# Shaping a helical minibinder against RfaH

The starting design was a helical minibinder of 84 residues, and it had no reliably predicted place on its target, the bacterial transcription antitermination protein RfaH.

Target sequence: MQWYLVHTKPRQEVCAQQNLEQQGYECYLPLLHKEKVRRGALTLSSEALFPRYLFIRLGAGLTSKSWAPIRSTKGVSRLVTFGTEPAKISNDLVLALQAAQQSEAAPVERAFTPGQRVQLVEGALSGIEGIFLEADGERRVMVLIEMLSKPVSVAVAPGSLRKIL

Starting design: SPRLDDIPFLVFLARELLMDDGDSDDGMKAIMVFLEVLLAKIETPEEARESFGLMIAAAQSEEMKELLRLVRDKKIKKIREENQ

A model of the two together, with the target as the first chain:
């Protein structure tokens, strides 16, 4: 009924997820999907959105004895605690993370050209102008934004962009 | 049951990302997804200042700090406009 956070060993997020699920635990591992263009072809890979972290759903009122099977699972380092208690995560937060990932599924096939000026029309950077750099998978594109010190490249959803002539 | 306050948890995750890999391309993507979730939970200018203050302190480059300040200020402006 309640979500908690598991800290995994480096680069063992999928391993930990699989081993926990084999024990009957419900897990959620948020992923960041990457696409790169090599020799004119796209390649797809997936990496943990939060490196070394995954979410586990457990019964409410857990004791330290109930944590031992989780901590001893291959790929798991520890159950994350704030103070002496496991860090509780609301269902609404997990749903929000899942929804944020689904919004990344919008098609990328809009014809943006590298170097093209664009404006962000949604999200945290709404109203800001930038330069389209490249597609970063089907769900994200890289946009260069001019900051005070140096330009910064950011990954945004393709649907958050509008062309500027 | 008491309501959980997700903001401290989200700030914990953000600081982990910023200290470990925040300036890489992969770290930037993770931070942008994360900011969308965090901003949905922030309801007051004080929450924005406190949360982003901790994240800005954790960021390792001036470019990331400036980005976080920009996002903070836009959120505060949005909150104030909605309360008008």
């Amino acid at each position: 009924m309640q979500w908690y956070l598991v800290h995994t060993k480096p680069r063992q997020e999928v391993c930990a997820q699989q081993n926990l699920e084999q024990q009957g635990y419900e897990c959620y591992l948020p992923l960041l999907h990457k696409e790169k263009v090599r020799r004119g072809a796209l390649t797809l890979s997936s990496e943990a959105l939060f490196p070394r972290y995954l979410f586990i759903r457990l019964g409410a009122g857990l004791t330290s004895k109930s944590w031992a099977p989780i901590r001893s699972t291959k790929g798991v380092s520890r159950l994350v605690t704030f103070g002496t208690e496991p860090a509780k995560i609301s269902n609404d937060l997990v749903l929000a993370l899942q929804a944020a990932q689904q919004s990344e599924a919008a098609p990328v096939e809009r014809a943006f050209t590298p170097g093209q000026r664009v404006q962000l029309v949604e999200g945290a950077l709404s109203g800001i102008e930038g330069i389209f750099l490249e597609a970063d998978g089907e769900r994200r594109v890289m946009v260069l934004i001019e900051m005070l010190s140096k330009p910064v490249s950011v990954a945004v959803a393709p649907g958050s962009l509008r062309k500027i002539l | 049951s008491p309501r959980l306050d997700d903001i401290p948890f989200l700030v914990f995750l953000a600081r982990e990302l910023l200290m470990d890999d925040g300036d890489s391309d992969d770290g930037m993507k993770a931070i942008m997804v994360f900011l969308e979730v965090l901003l949905a939970k922030i309801e007051t200018p004080e929450e924005a200042r406190e949360s982003f203050g901790l994240m800005i302190a954790a960021a390792q480059s001036e470019e990331m700090k400036e980005l976080l300040r920009l996002v903070r200020d836009k959120k505060i402006k949005k909150i104030r406009e909605e309360n008008q």

Every structure and binding outcome described here was computed, and none was measured. Each round made one or more substitutions in the current lead, the best design up to that point, and was judged against it.

## Binder helices 2 and 4

In round 1, V37I/L67W reduced predicted binding. The pair enlarged one hydrophobic side chain on helix 2 and another on helix 4. Neither the variant nor the start settled convincingly on the target, so no contacts could explain the difference. The start remained the current lead.

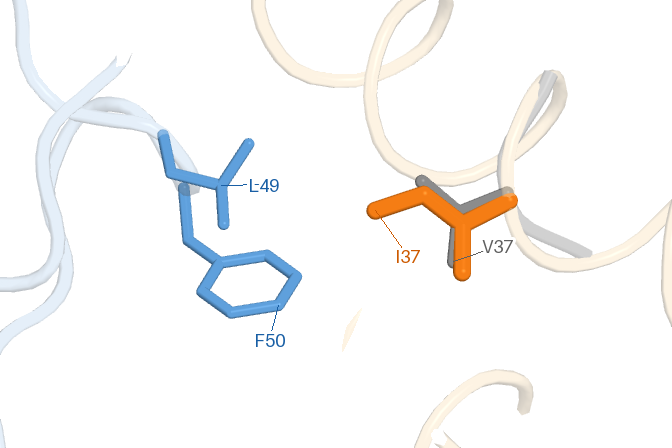
V37I near target L49 and F50, with the old binder laid onto the new pose; the old side chain is gray, the new one orange and the target's residues blue. Throughout, dashed lines are the polar contacts of just the one model drawn; the text counts only contacts that most of the models share.

## Helix 1 and the surface around target F82

Round 2 made F9V, and computed binding went up sharply. The binder now took a defined position, with V9 on helix 1 resting against the target's F82 and I89. Valine keeps the hydrophobic character of phenylalanine in much less volume, so the ring had probably been too bulky to let the helix seat. This variant became the current lead.

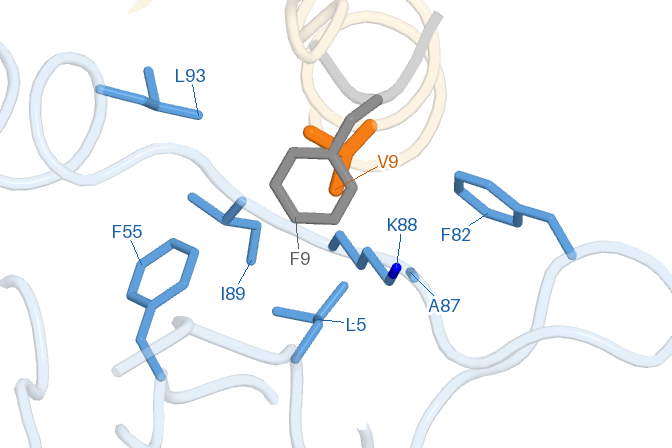
F9V among target L5, F55, F82, A87, K88, I89 and L93.

P8V/F12R, in round 3, was predicted to be very harmful. In the current lead, P8 only grazed the target's F82, whereas F12 lay against target L5, Y53, V80 and F82. The variant had no dependable placement and was dropped. Putting a charged arginine into that largely nonpolar patch was the likelier cause, although the two substitutions were not tested apart.

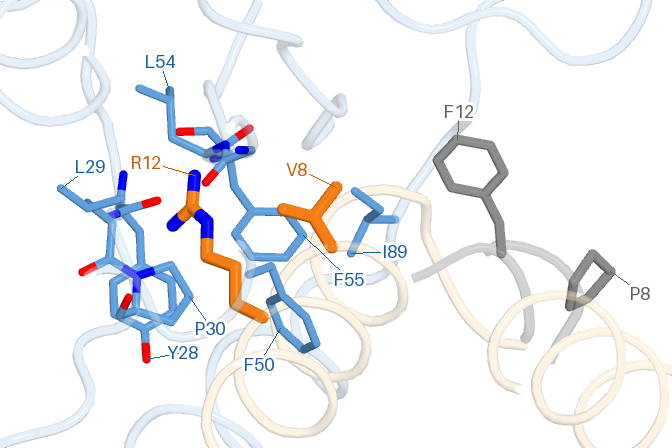
P8V/F12R laid onto the earlier design's pose, with target residues including Y28, F50, Y53, F55 and I89.

With P8R alone in round 4, predicted binding improved. R8 lay against the target's F82, which proline had only brushed, while binder L13 lost its contact with target F55. Arginine's long side chain can lie along an aromatic ring, and removing proline may also have steadied the helix. P8R joined F9V in the current lead.

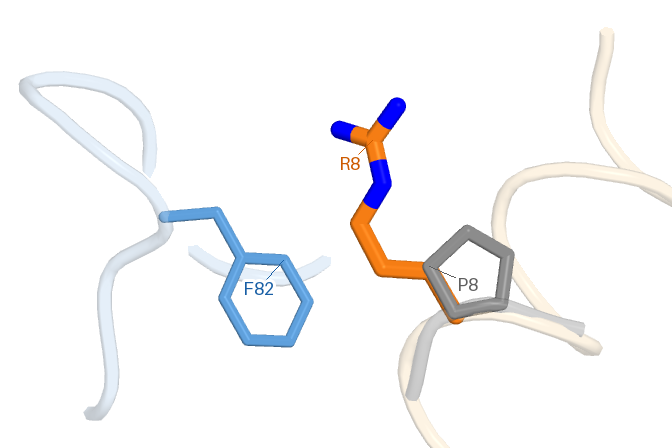
P8R beside target F82.

## Along helix 1 and into helix 2

Round 5 tried L17T, and computed binding went down steeply. Leucine had lightly touched the target's L49 and P51, and threonine made similarly faint contact with target F50 and P51. The binder shifted, however: despite some new contacts, its L10 left target L93, and its K29 lost both target L32 and a salt bridge to target D136. A polar, β-branched residue may have disturbed the helix or its seating, but the local contacts did not explain so large a loss. L17 was kept.

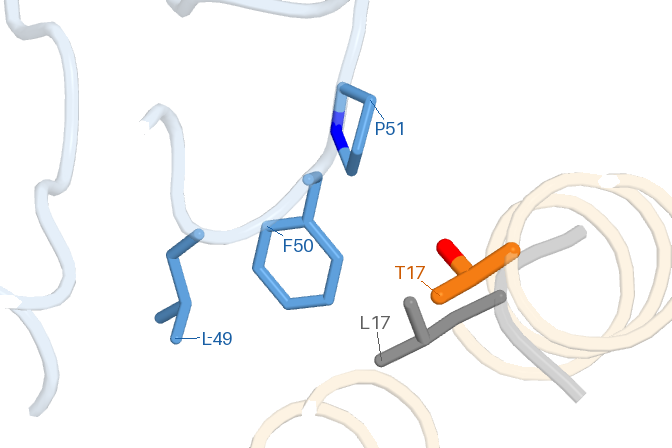
L17T near target L49, F50 and P51.

In round 6, L10P/D26N greatly reduced predicted binding. P10 still met the target's L93, as leucine had, but binder D6 lost its hydrogen bonds to target S90, perhaps because proline distorted helix 1. On helix 2, D26 had formed a salt bridge with target K34 while lying near the like-charged target E47. Neutral N26 gave up the bridge, hydrogen-bonded to that glutamate and touched target L32. Either substitution could have been responsible, and neither was kept.

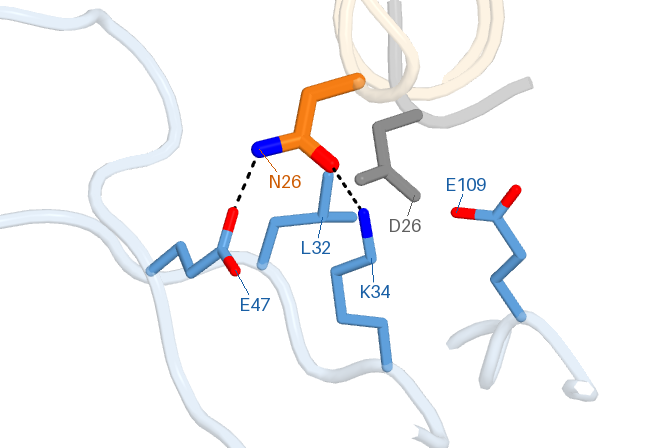
D26N with target L32, K34, E47 and E109.

Round 7's D5P/E16R was predicted to be harmful. Binder position 5 skimmed the target's K88 both before and after. E16 had hydrogen-bonded to target Y53, whereas R16 lay against the ring without that bond. A carboxylate is a good acceptor for a tyrosine hydroxyl, so its loss was a plausible cause, though the proline may have contributed. The current lead stood.

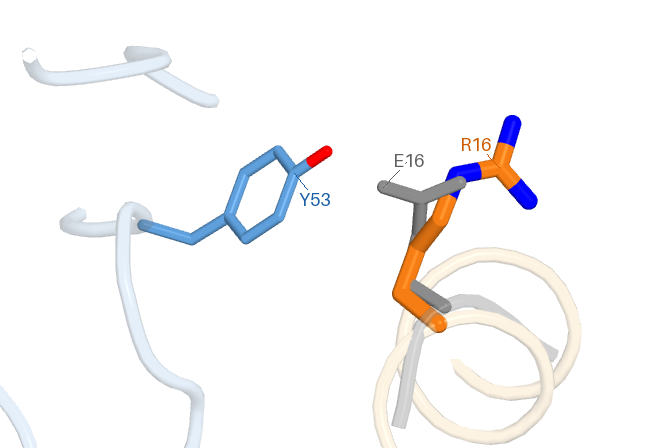
E16R beside target Y53.

D5N, in round 8, left predicted binding essentially unchanged. Asparagine, like aspartate, made only glancing contact with the target's K88, suggesting that the negative charge contributed little there. The current lead retained D5.

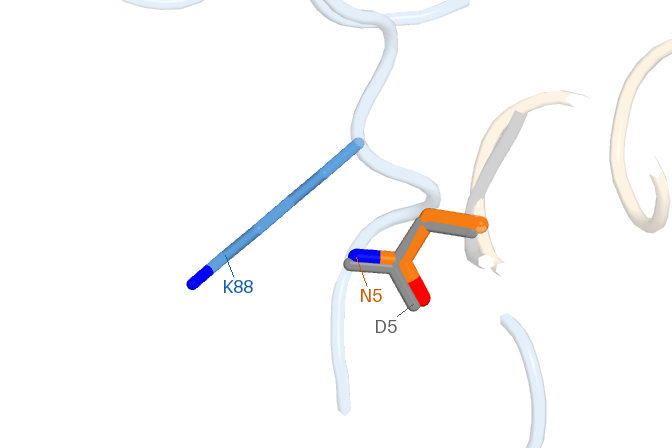
D5N beside target K88.

## Contacts near target F50, D136 and S149

Computed binding went down with L13F/E66W in round 9. L13 had nestled against the target's L5, F50 and Y53, and phenylalanine kept all three while also reaching target F55. On helix 4, E66 had touched target L148 and hydrogen-bonded to the side chain and backbone of target S149, whereas tryptophan found no lasting partner. The binder shifted, and its L10 came away from target L93. The larger ring at position 13 may have displaced helix 1, but the pairing left the cause open. Both were discarded.

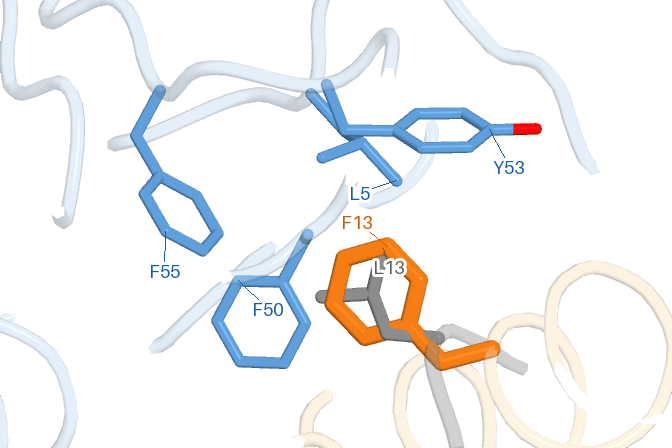
L13F among target L5, F50, Y53 and F55.

Round 10 introduced K29L, which was predicted to be severely harmful. The lysine had lain against the target's L32 and A155 and formed a salt bridge with target D136. Leucine instead met target V80, with the binder in a different pose altogether. The charge had probably helped to orient helix 2, a job that a purely hydrophobic side chain could not take over. K29 stayed.

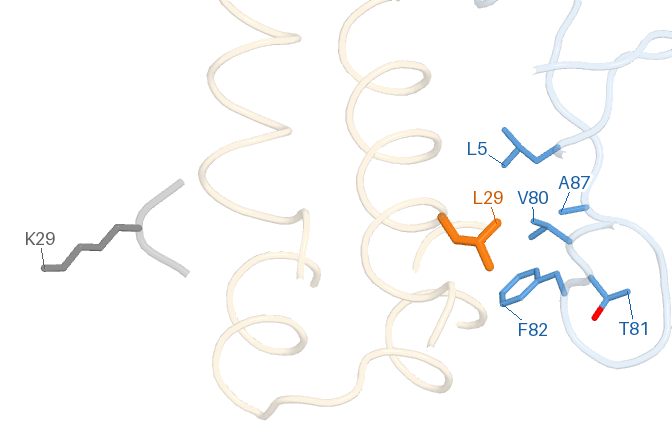
K29L near target L5, V80, T81, F82 and A87, with the old binder laid onto the new pose.

In round 11, D6M/L13P reduced predicted binding drastically. D6 had hydrogen-bonded to the side chain and backbone of the target's S90, and L13 had covered target L5, F50 and Y53. The variant could no longer be placed with confidence and was set aside. Methionine cannot reproduce those hydrogen bonds, and proline tends to break a helix, so either might have sufficed.

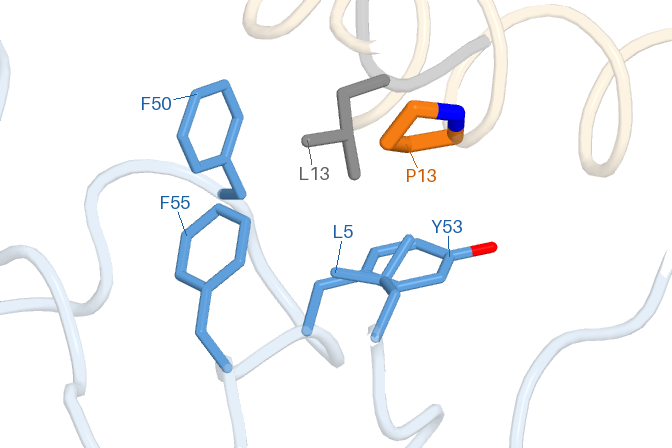
L13P with target L5, F50, Y53 and F55.

M32Q/L39G sent computed binding far down in round 12. On helix 2, M32 had rested on the target's L125 and V154, and L39 on the target's A124. Neither replacement held a contact, and the binder shifted. The loss of hydrophobic surface probably mattered, and glycine may also have loosened the helix, but their shares could not be separated. The current lead was retained.

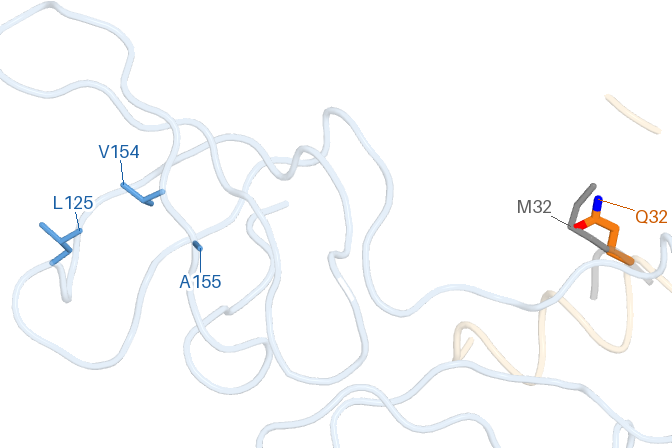
M32Q near target L125, V154 and A155.

## The face of helix 1 and its neighbouring helices

Round 13 tested V9A, and predicted binding was reduced. Where valine had sat snugly against the target's F82 and I89, alanine only brushed them and target K88, and the binder moved. Together with round 2, this suggested a preferred size at position 9, with phenylalanine too large and alanine too small. Valine was kept.

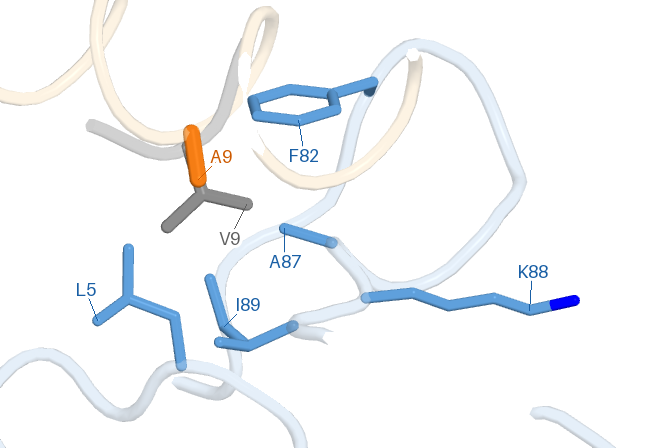
V9A among target L5, F82, A87, K88 and I89.

L35F/L67K, in round 14, was predicted to be harmless, with no clear gain. L35 had grazed the target's A124 and L67 had leaned on the target's L125, but neither new side chain kept a steady contact. The binder shifted, losing the salt bridge from its D26 to target K34, while its D5 and V33 settled against target K88 and P107, respectively. The lost contacts were apparently dispensable or offset by the new ones. The pair was not carried forward.

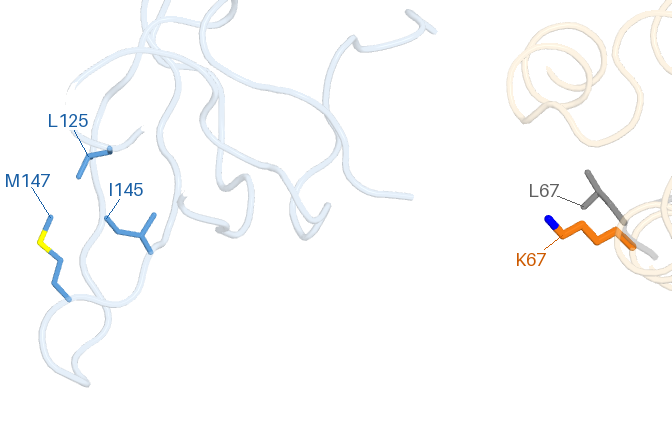
L67K near target L125, I145 and M147.

With D6T/L70V in round 15, computed binding went down heavily. T6 kept a hydrogen bond to the target's S90 and contact with target L93, but lacked aspartate's bond to the serine's backbone. On helix 4, L70 had touched target I128 and M147, while the shorter valine reached only the methionine. Binder E66 also lost its hold on target S149. Two regions thus lost contacts at once, so neither substitution could be singled out, and both were dropped.

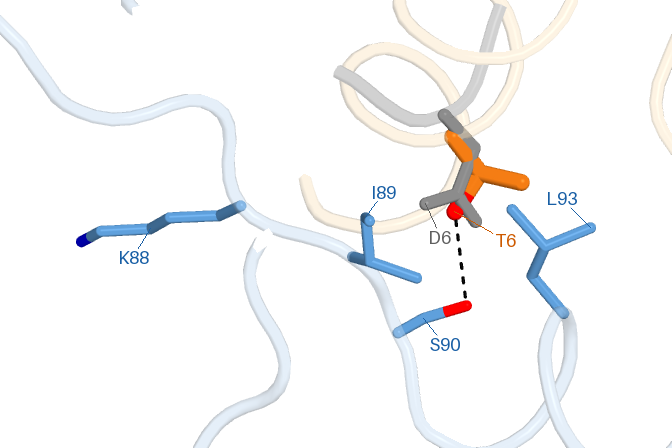
D6T with target K88, I89, S90 and L93.

Round 16's L13V was predicted to be harmful. Leucine had spanned the target's L5, F50 and Y53, but valine reached only F50, and the binder shifted. Valine was probably too short for this patch, and it also favors helices less. Since the variants carrying phenylalanine or proline here had also lost ground, albeit with second substitutions, leucine seemed the best fit and stayed.

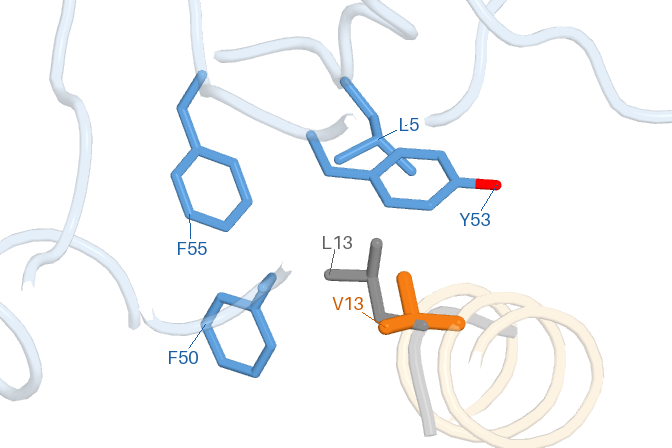
L13V among target L5, F50, Y53 and F55.

## Helices 2 and 4 near target F50, A100 and S149

In round 17, F34L/E66Q improved predicted binding. L34 lay against the target's F50 as phenylalanine had, while Q66 gave up glutamate's contacts with target L148 and S149. The binder shifted: its A30 gained target F50, its M32 left target L125, and its K29 exchanged target D136 for target E109 as a salt-bridge partner. The smaller leucine may have let helix 2 seat better, but neither substitution was tested alone, and similar contacts had appeared in poorer variants. Both passed into the current lead.

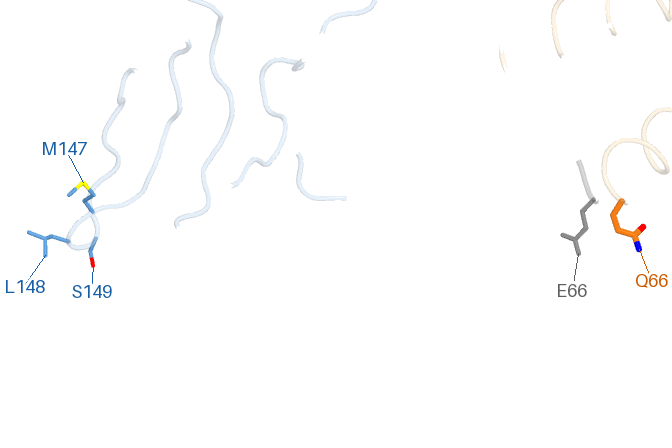
E66Q near target M147, L148 and S149.

E36Y, in round 18, strongly reduced predicted binding. Glutamate had rested against the target's A100, whereas tyrosine held no consistent contact. Binder L34, V37 and L38 gained contact with target L93 as binder L10 lost it, and binder L13 left target L5. The bulky ring may have favored a helix 2 arrangement that cost helix 1 some of its fit, although the contacts only partly explained the size of the drop. E36 was kept.

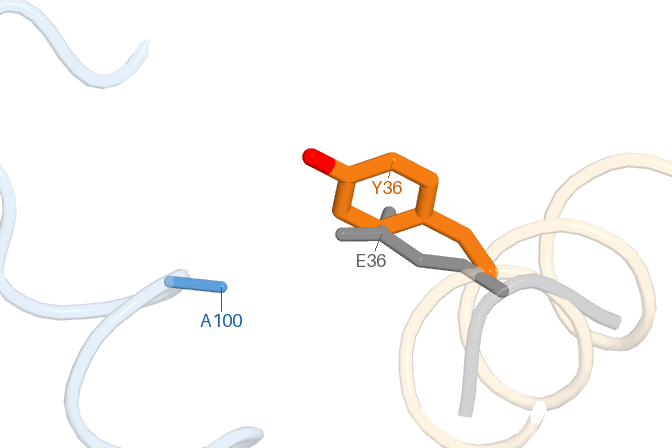
E36Y beside target A100.

## The interface as a whole

The best design was the round 17 variant, carrying P8R/F9V/F34L/E66Q. Its predicted binding was greatly improved over the start, and its interface was modelled with confidence.

Final design: SPRLDDIRVLVFLARELLMDDGDSDDGMKAIMVLLEVLLAKIETPEEARESFGLMIAAAQSEEMKQLLRLVRDKKIKKIREENQ

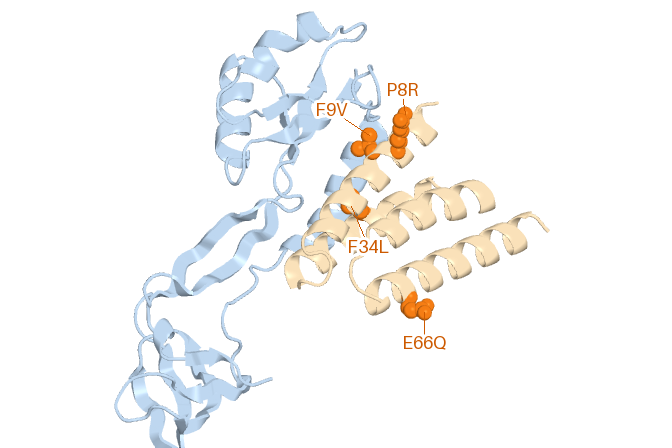
The whole final complex, with the target pale blue, the binder pale orange and the side chains that differ from the start as orange spheres.

Helices 1 and 2 carried this interface. On helix 1, the predictions favored a hydrophobic face of well-matched sizes: valine at position 9 against the target's F82 and I89, phenylalanine at 12 against the target's L5, Y53, V80 and F82, and leucine at 13 against the target's L5 and Y53. Binder L10 and L17 extended that face to target L93 and F50, respectively. Around it, the favored design had R8 lying on target F82, D6 hydrogen-bonding to target S90 and E16 hydrogen-bonding to target Y53.

On helix 2, the predictions favored complementary charges, with D26 facing target K34 and K29 facing target E109. Nonpolar A30, V33 and L34 covered the target's L49 and F50, while V37 met target A96 and L97 and E36 met target A100. The helix 4 contacts at positions 66 and 67 appeared dispensable. Single substitutions supported the preferences at binder positions 8, 9, 13, 17, 29 and 36, while the others rested on paired changes or contacts alone.

The predictions argued against too much or too little bulk at position 9, a shorter side chain at 13, threonine at 17, leucine in place of the lysine at 29, and tyrosine at 36. More tentatively, they favored keeping charge out of position 12 and proline out of the middle of helix 1, while preserving the hydrophobic side chains at 32 and 39 and the hydrogen-bonding carboxylates at 6 and 16.